# Tuning a nanobody against a carrier domain

The surface this nanobody covers is mostly helical, with exposed isoleucine, valine, leucine and methionine side chains alongside several arginines. It belongs to a carrier domain-containing protein from Rhodospirillales.

Target sequence: MNYEAVLAVVKEEMFDILDLPANTPFNPTDRFDEYGAISIDIVTIVSCCMRRLRVRVTRDALMEAGSIGELAEIFCAAQE

Starting nanobody: QVQLQESGGGLVQPGGSLRLSCAASGDIDGIFEIGWYRQAPGHQRELVAVKYPDIEAEYTESVKGRFTISRDNARKMVYLQMNSLKPEDTAVYYCNADRIFLPGGGIGFSSYWGQGTQVTVSS

Structure prediction before any mutation:
């Protein structure tokens, strides 16, 4: 899947898990906490994305994500 | 804060089995990965097995097919079933958990370790 498709998956899981209204403004440069996410939400979002994308990401890779878009880059890179 | 307490270590003959247990308490909802490391005298601590949410566990090559990690969320326990034990498995085994936190809105991890439990495989 290309970056834009991976980002769409991350956005879908984020909106579902955080129970965000569909019309919520979204910007890939935003951080998860700007949408009210806490630690268990991130665990759930990352887990669901790993399962849906059939990839695994390490803690070291996740620590490089400073935004939602950067998390999507990490998942995209993991698809090798 | 997360607290980890190991149990189940001991002395066993080659070919024998042990089951290690790790009890997790405290602020455990944010745990992303949990697993087992081991350290023999004079060696660096090495990964044995790790369990991630919703994907298959990872094992170091030397224990594949002999060791199984499992997680009981209701009891807040993680187990390492060790079968067909060899003298080379002799080490202190540590439970480890990495918990997610959001420093400045990014993704960070706090790492927690138990005190360790000795496993000795000897005639």
């Amino acid at each position: 899947m290309n970056y834009e498709a991976v980002l769409a998956v991350v956005k879908e899981e984020m909106f579902d898990i955080l129970d965000l209204p569909a019309n919520t403004p979204f910007n890939p440069t935003d951080r998860f906490d700007e949408y009210g996410a806490i630690s268990i939400d991130i665990v759930t979002i990352v887990s669901c994305c790993m399962r849906r994308l059939r990839v695994r990401v390490t803690r070291d890779a996740l620590m490089e994500a400073g935004s939602i878009g950067e998390l999507a880059e990490i998942f995209c890179a993991a698809q090798e | 804060q997360v607290q980890l307490q190991e149990s189940g270590g001991g002395l066993v003959q080659p070919g024998g089995s042990l089951r290690l247990s790790c009890a997790a308490s405290g602020d455990i909802d944010g745990i992303f990965e949990i697993g087992w490391y081991r350290q023999a005298p004079g060696h660096q601590r090495e990964l044995v097995a790790v369990k991630y949410p919703d994907i298959e566990a990872e094992y170091t090559e030397s224990v594949k097919g002999r060791f199984t990690i499992s997680r009981d969320n209701a009891r807040k326990m993680v187990y390492l079933q060790m079968n067909s034990l060899k003298p080379e498995d002799t080490a202190v085994y540590y439970c480890n958990a990495d918990r997610i936190f959001l420093p400045g809105g990014g993704i960070g991890f706090s790492s927690y370790w138990g005190q360790g439990t000795q496993v000795t495989v000897s005639s």

All structures and binding outcomes here are computed, not measured. Residues are numbered sequentially along each chain, without an antibody numbering scheme. Each mutant is made from, and compared with, the best design so far, called the incumbent.

## 1. Ile55Leu

Q: Ile55, in the binder's CDR2 loop, rests against target Met50 and Arg56. What's the binding verdict on Ile55Leu?

A: Indifferent: no real change is predicted, and the starting design stays. Leucine keeps the Met50 contact and loses Arg56, apparently at little cost.

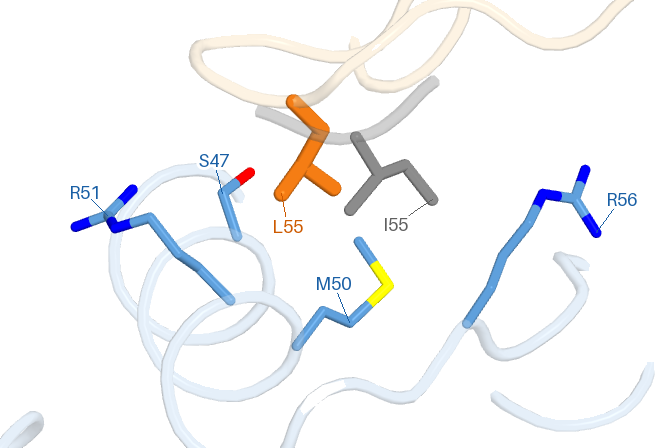
Ile55Leu, with the old side chain in gray, the new one in orange, and target Ser47, Met50, Arg51 and Arg56 in blue. Throughout, dashed lines are the polar contacts of just the one model drawn; a bond that most other predictions lack is treated as absent in the text.

## 2. Phe109Glu

Q: Phe109 in CDR3 lies against target Arg59, Leu62 and Met63. Will the target be bound less tightly after Phe109Glu?

A: Yes, far less tightly, by prediction. No reliable binding geometry emerges. Glutamate could in principle pair with Arg59, but is probably a poor cover for the two nonpolar residues.

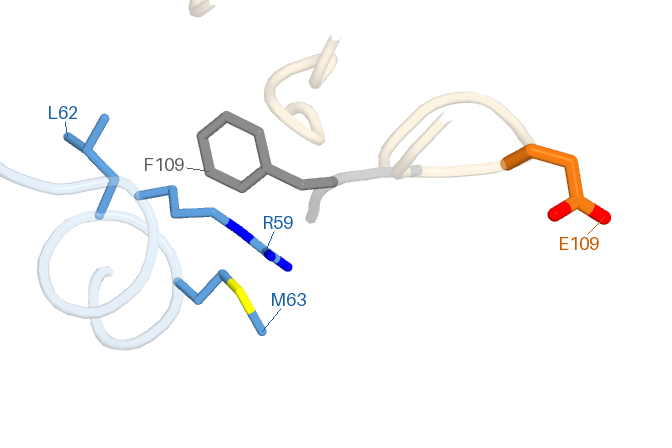
Phe109Glu laid onto the incumbent's pose, beside target Arg59, Leu62 and Met63.

## 3. Phe109Tyr

Q: Phe109Tyr adds a hydroxyl to the same ring against target Arg59, Leu62 and Met63. Can this mutant out-bind the incumbent?

A: No, it is predicted to fall short. Its placement is uncertain, though the site may disfavor a polar group even on an aromatic ring.

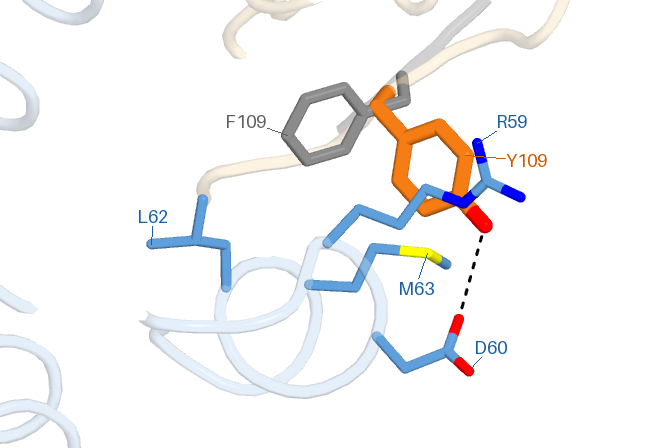
Phe109Tyr with target Arg59, Asp60, Leu62 and Met63.

## 4. Ile100Leu

Q: Ile100 in CDR3 touches target Ser39, Ile42 and Val43, with a backbone hydrogen bond to Ser39. Is Ile100Leu a tighter or a looser binder than the incumbent?

A: Tighter in the prediction, so it becomes the incumbent. Leucine keeps the same partners and the hydrogen bond, while binder Ile107 loses touch with target Ile42. The contacts don't explain the gain; branching farther from the backbone may simply fit better.

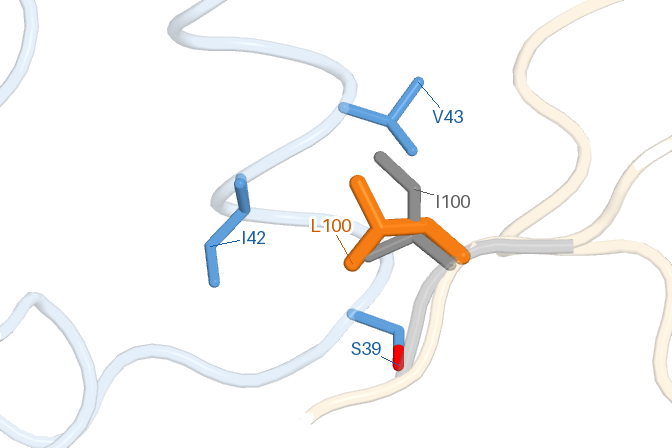
Ile100Leu with target Ser39, Ile42 and Val43.

## 5. Leu100Gly

Q: Binder Leu100 now covers target Ser39, Ile42 and Val43. What's the verdict on Leu100Gly?

A: Unfavorable: much weaker predicted binding, with no dependable pose. Removing the side chain probably uncovers the hydrophobic patch and may loosen the loop.

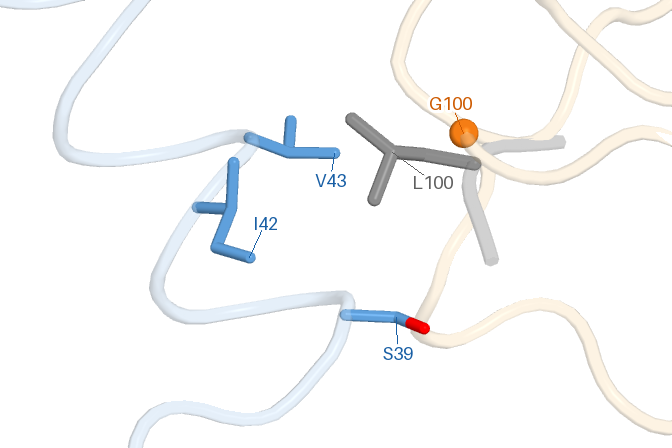
Leu100Gly superimposed on the incumbent's pose, with target Ser39, Ile42 and Val43.

## 6. Asp54Ser/Ile107Gln

Q: Asp54 in CDR2 hydrogen-bonds to target Ser47, and Ile107 in CDR3 leans on target Leu62. Will Asp54Ser/Ile107Gln loosen the grip?

A: Yes, the computed binding is far weaker, and the binder cannot be placed reliably. Polar glutamine beside Leu62 is a plausible cause, but the two replacements cannot be judged separately.

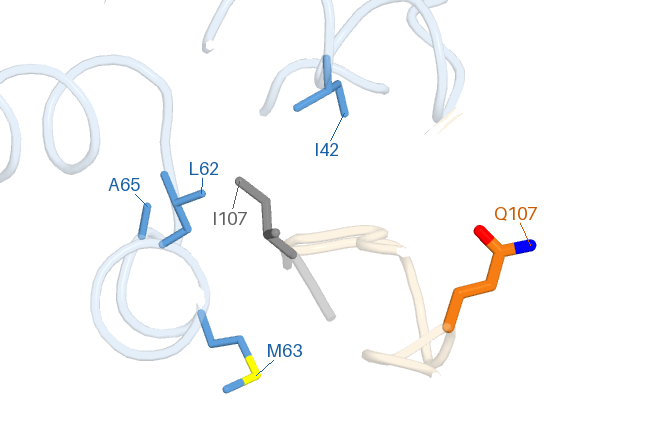
The Ile107Gln replacement laid onto the incumbent's pose, near target Ile42, Leu62, Met63 and Ala65.

## 7. Asp29Trp/Ile31Asp

Q: In CDR1, Asp29 contacts target Ile40, while Ile31 only grazes target Val43. Can Asp29Trp/Ile31Asp out-bind the incumbent?

A: No, it is expected to fall far short. There is no trustworthy pose to inspect. Tryptophan might be too bulky, aspartate might unsettle the loop, or both.

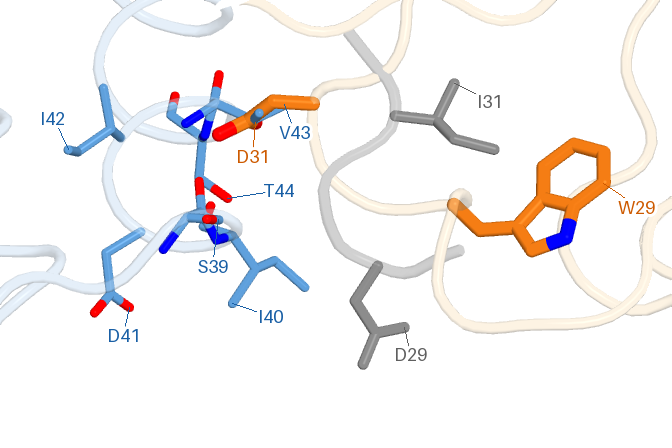
Asp29Trp/Ile31Asp overlaid on the incumbent's pose, beside target Ser39 through Thr44.

## 8. Leu100Thr

Q: Leu100Thr shortens the binder side chain lying over target Ser39, Ile42 and Val43. Is binding tighter or looser?

A: Much looser, as modelled, and the docking is uncertain. Like glycine, threonine probably offers too little nonpolar surface here.

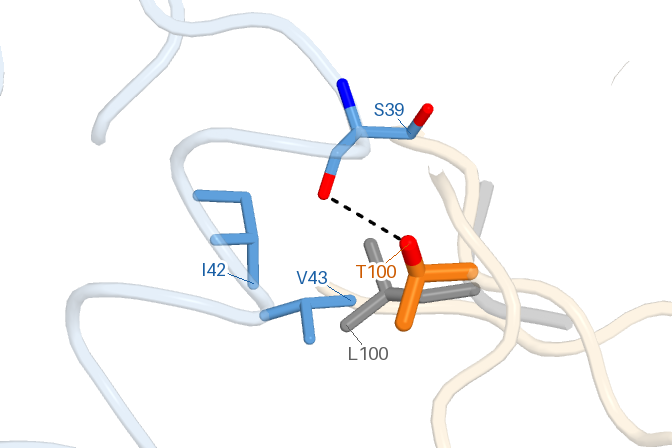
Leu100Thr with target Ser39, Ile42 and Val43.

## 9. Ile55Leu with Leu100 in place

Q: Binder Ile55 still meets target Met50 and Arg56. What's the verdict on Ile55Leu in this background?

A: Indifferent again: predicted binding is about the same, so the incumbent stays. Leucine once more keeps only Met50, suggesting that either isomer covers it adequately.

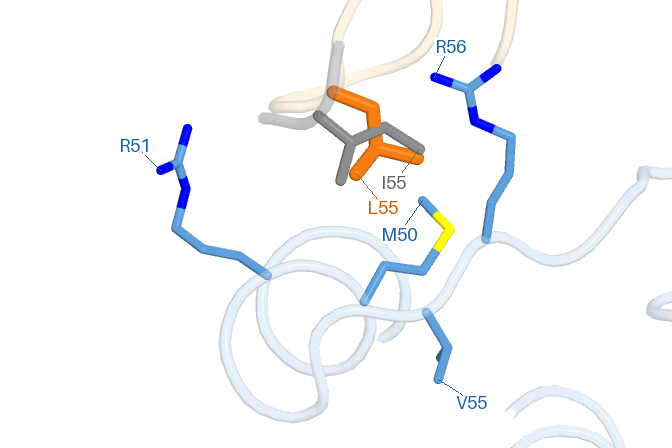
Ile55Leu with target Met50, Arg51, Val55 and Arg56.

## 10. Ile107Met

Q: Binder Ile107 sits against target Leu62. Will the target be held less tightly after Ile107Met?

A: Yes, less tightly, according to the prediction. Methionine contacts target Ile42 instead of Leu62. Losing Leu62, or having to order a more flexible side chain, may outweigh the new contact.

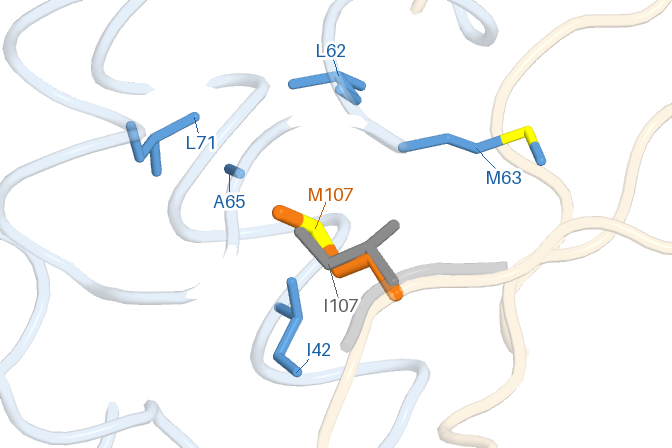
Ile107Met among target Ile42, Leu62, Met63, Ala65 and Leu71.

## 11. Tyr52Phe

Q: Tyr52 in CDR2 lies against target Arg56. Can Tyr52Phe out-bind the incumbent?

A: No, the prediction is a tie, and tyrosine stays. Phenylalanine keeps the Arg56 contact, so the hydroxyl seems to add little.

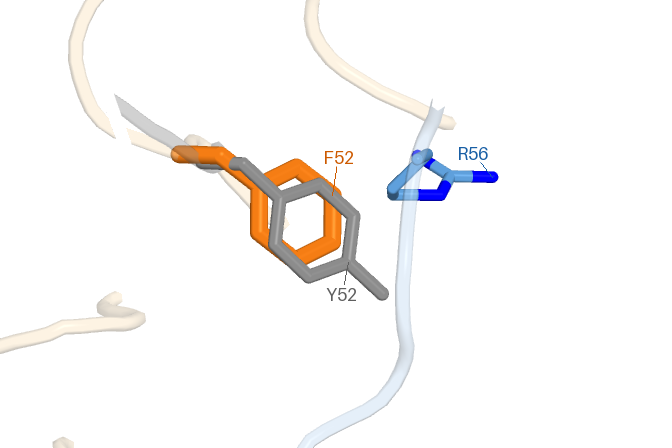
Tyr52Phe beside target Arg56.

## 12. Phe109Tyr with Leu100 in place

Q: Binder Phe109 still touches target Arg59, Leu62 and Met63. Is Phe109Tyr tighter or looser than the present incumbent?

A: Looser, by prediction. Tyrosine keeps Arg59 and Met63 and hydrogen-bonds to target Asp60, but leaves Leu62. Binder Leu100 also loses its packing against target Ser39 and Ile42, although binder Ile107 regains Ile42. The new hydrogen bond apparently fails to repay the disturbed packing.

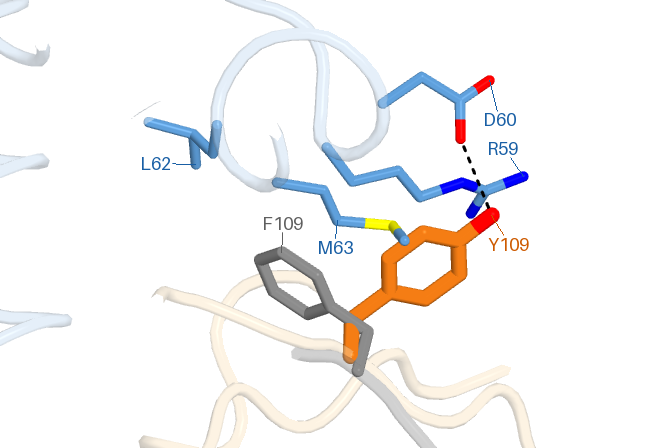
Phe109Tyr beside target Arg59, Asp60, Leu62 and Met63.

## 13. Phe109His

Q: Phe109His changes the binder ring that faces target Arg59, Leu62 and Met63. What's the binding verdict?

A: Unfavorable: far weaker computed binding, without a settled pose. Histidine is smaller and more polar than phenylalanine. Together with glutamate and tyrosine, it suggests that this site prefers a wholly nonpolar side chain.

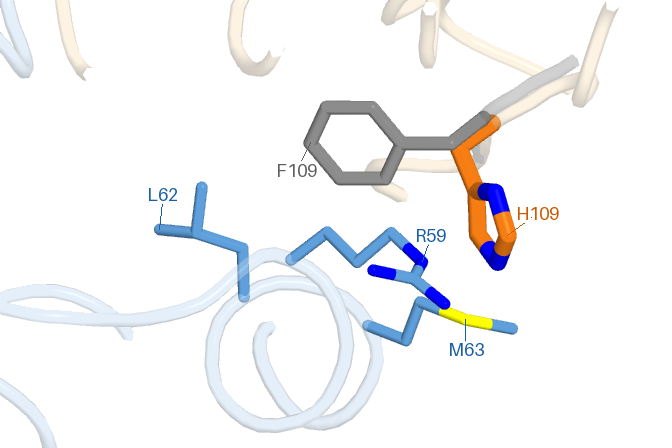
Phe109His with target Arg59, Leu62 and Met63.

## 14. Asp98Glu

Q: Asp98 in CDR3 rests against target Arg59 and forms a salt bridge with it. Will the target be bound less tightly after Asp98Glu?

A: No, tighter binding is predicted, and this mutant becomes the incumbent. Glutamate keeps both interactions, and binder Phe32 and Glu33 now reach Arg59 too. Binder Leu102 trades target Ile38 for target Asp33. The extra methylene may let the charges pair at a spacing that allows other residues to close around the arginine.

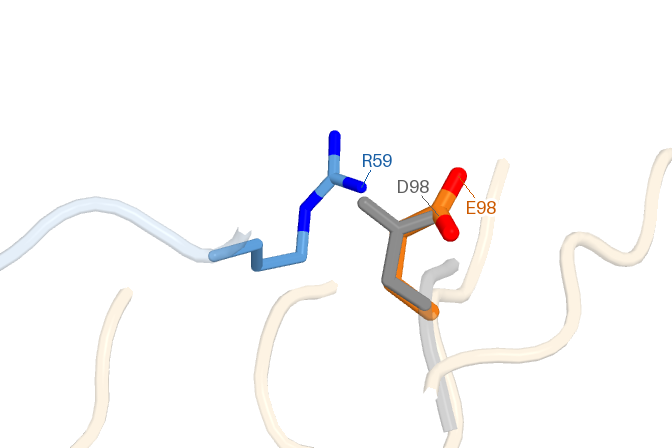
Asp98Glu beside target Arg59.

## 15. Gly106Arg

Q: Gly106 in CDR3 only brushes target Arg31 and Ala65. Can Gly106Arg out-bind the incumbent?

A: No, it ties in predicted binding and is not kept. Arginine lies along target Glu64, Ala65 and Gly66, hydrogen-bonds to the Glu64 backbone and forms a salt bridge with target Glu70. Binder Ile107 gains a contact with the target's Phe32 and a backbone hydrogen bond to Glu64, while binder Leu102 exchanges target Asp33 and Ser39 for Ile38. The cost of desolvating and immobilizing an arginine may cancel the added interactions.

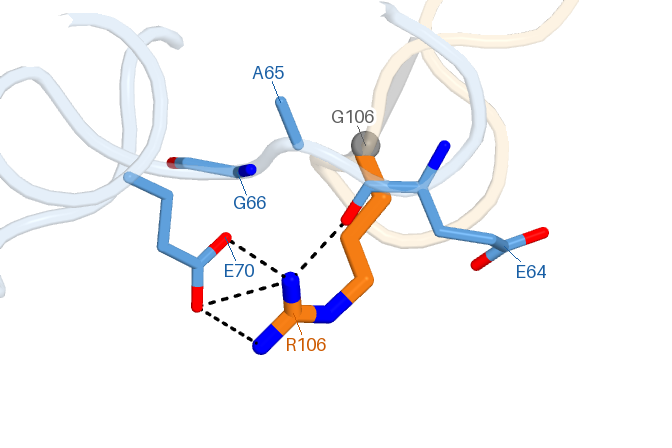
Gly106Arg with target Glu64, Ala65, Gly66 and Glu70.

## 16. Asp54Leu/Ile55Leu

Q: Binder Asp54 now touches target Ser47 and Arg51, with a hydrogen bond to the first and a salt bridge to the second. Binder Ile55 meets target Met50 and Arg56. Is Asp54Leu/Ile55Leu tighter or looser than the incumbent?

A: Tighter, as modelled, and both replacements are kept. Leu54 gives up the polar bonds and nestles against target Ser47, Cys48 and Arg51, while Leu55 touches target Met50, Arg51 and Arg56. Broader nonpolar packing along this helix may be worth more than the lost bonds. The earlier ties for Ile55Leu hint that position 54 matters, but Asp54Leu is never tested alone, so the gain belongs to the pair.

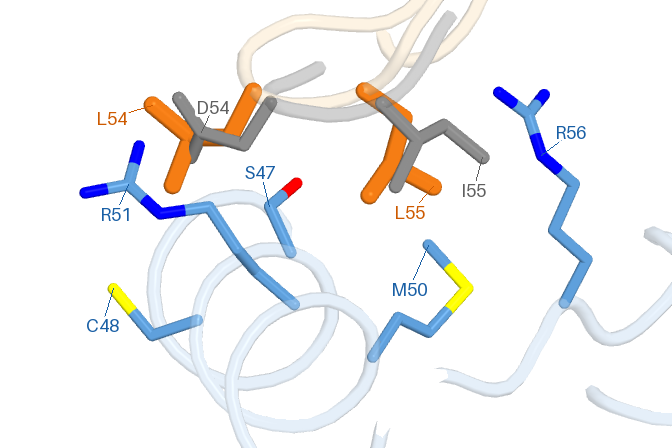
Asp54Leu/Ile55Leu with target Ser47, Cys48, Met50, Arg51 and Arg56.

## The resulting design

The best design overall is Asp54Leu/Ile55Leu/Asp98Glu/Ile100Leu. It is predicted to bind far better than the starting nanobody, with a confidently modelled interface.

Final sequence: QVQLQESGGGLVQPGGSLRLSCAASGDIDGIFEIGWYRQAPGHQRELVAVKYPLLEAEYTESVKGRFTISRDNARKMVYLQMNSLKPEDTAVYYCNAERLFLPGGGIGFSSYWGQGTQVTVSS

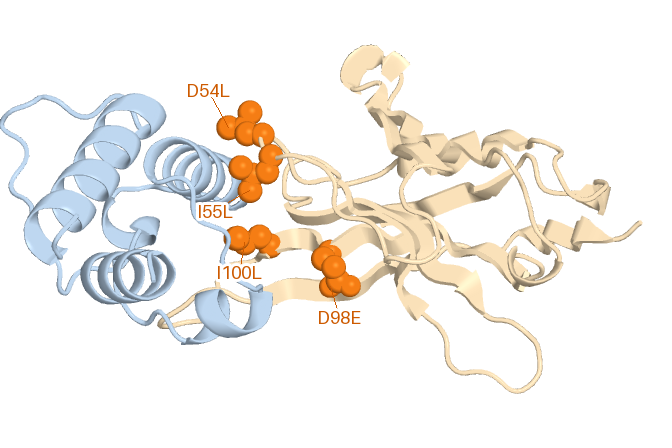
The whole final complex, with the target in pale blue, the binder in pale orange and the side chains that differ from the start as orange spheres.

## What this target wants from a binder

The predictions favor well-fitted nonpolar side chains in CDR3. Binder position 100 does best with leucine over target Ile42 and Val43, position 107 with isoleucine against target Leu62, and position 109 with phenylalanine against target Arg59, Leu62 and Met63. Binder Phe32 and Leu102 extend this packing, though neither is varied.

Around target Arg59, the predictions favor glutamate over aspartate at binder position 98, and binder Glu33 adds another salt bridge in the final model. Target Arg56 pairs with binder Glu58 and meets a ring at position 52, where tyrosine and phenylalanine serve about equally. Along target Ser47 to Arg51, leucines at binder positions 54 and 55 are favored together, even at the price of a salt bridge.

The predictions argue against small or polar residues at binder position 100, polar or charged ones at 109, and methionine at 107, as well as the pairs Asp54Ser/Ile107Gln and Asp29Trp/Ile31Asp. Extra polar bonds, whether from Tyr109 or Arg106, bring no predicted gain, so the safer course on this surface is to preserve the hydrophobic fit and refine its shape.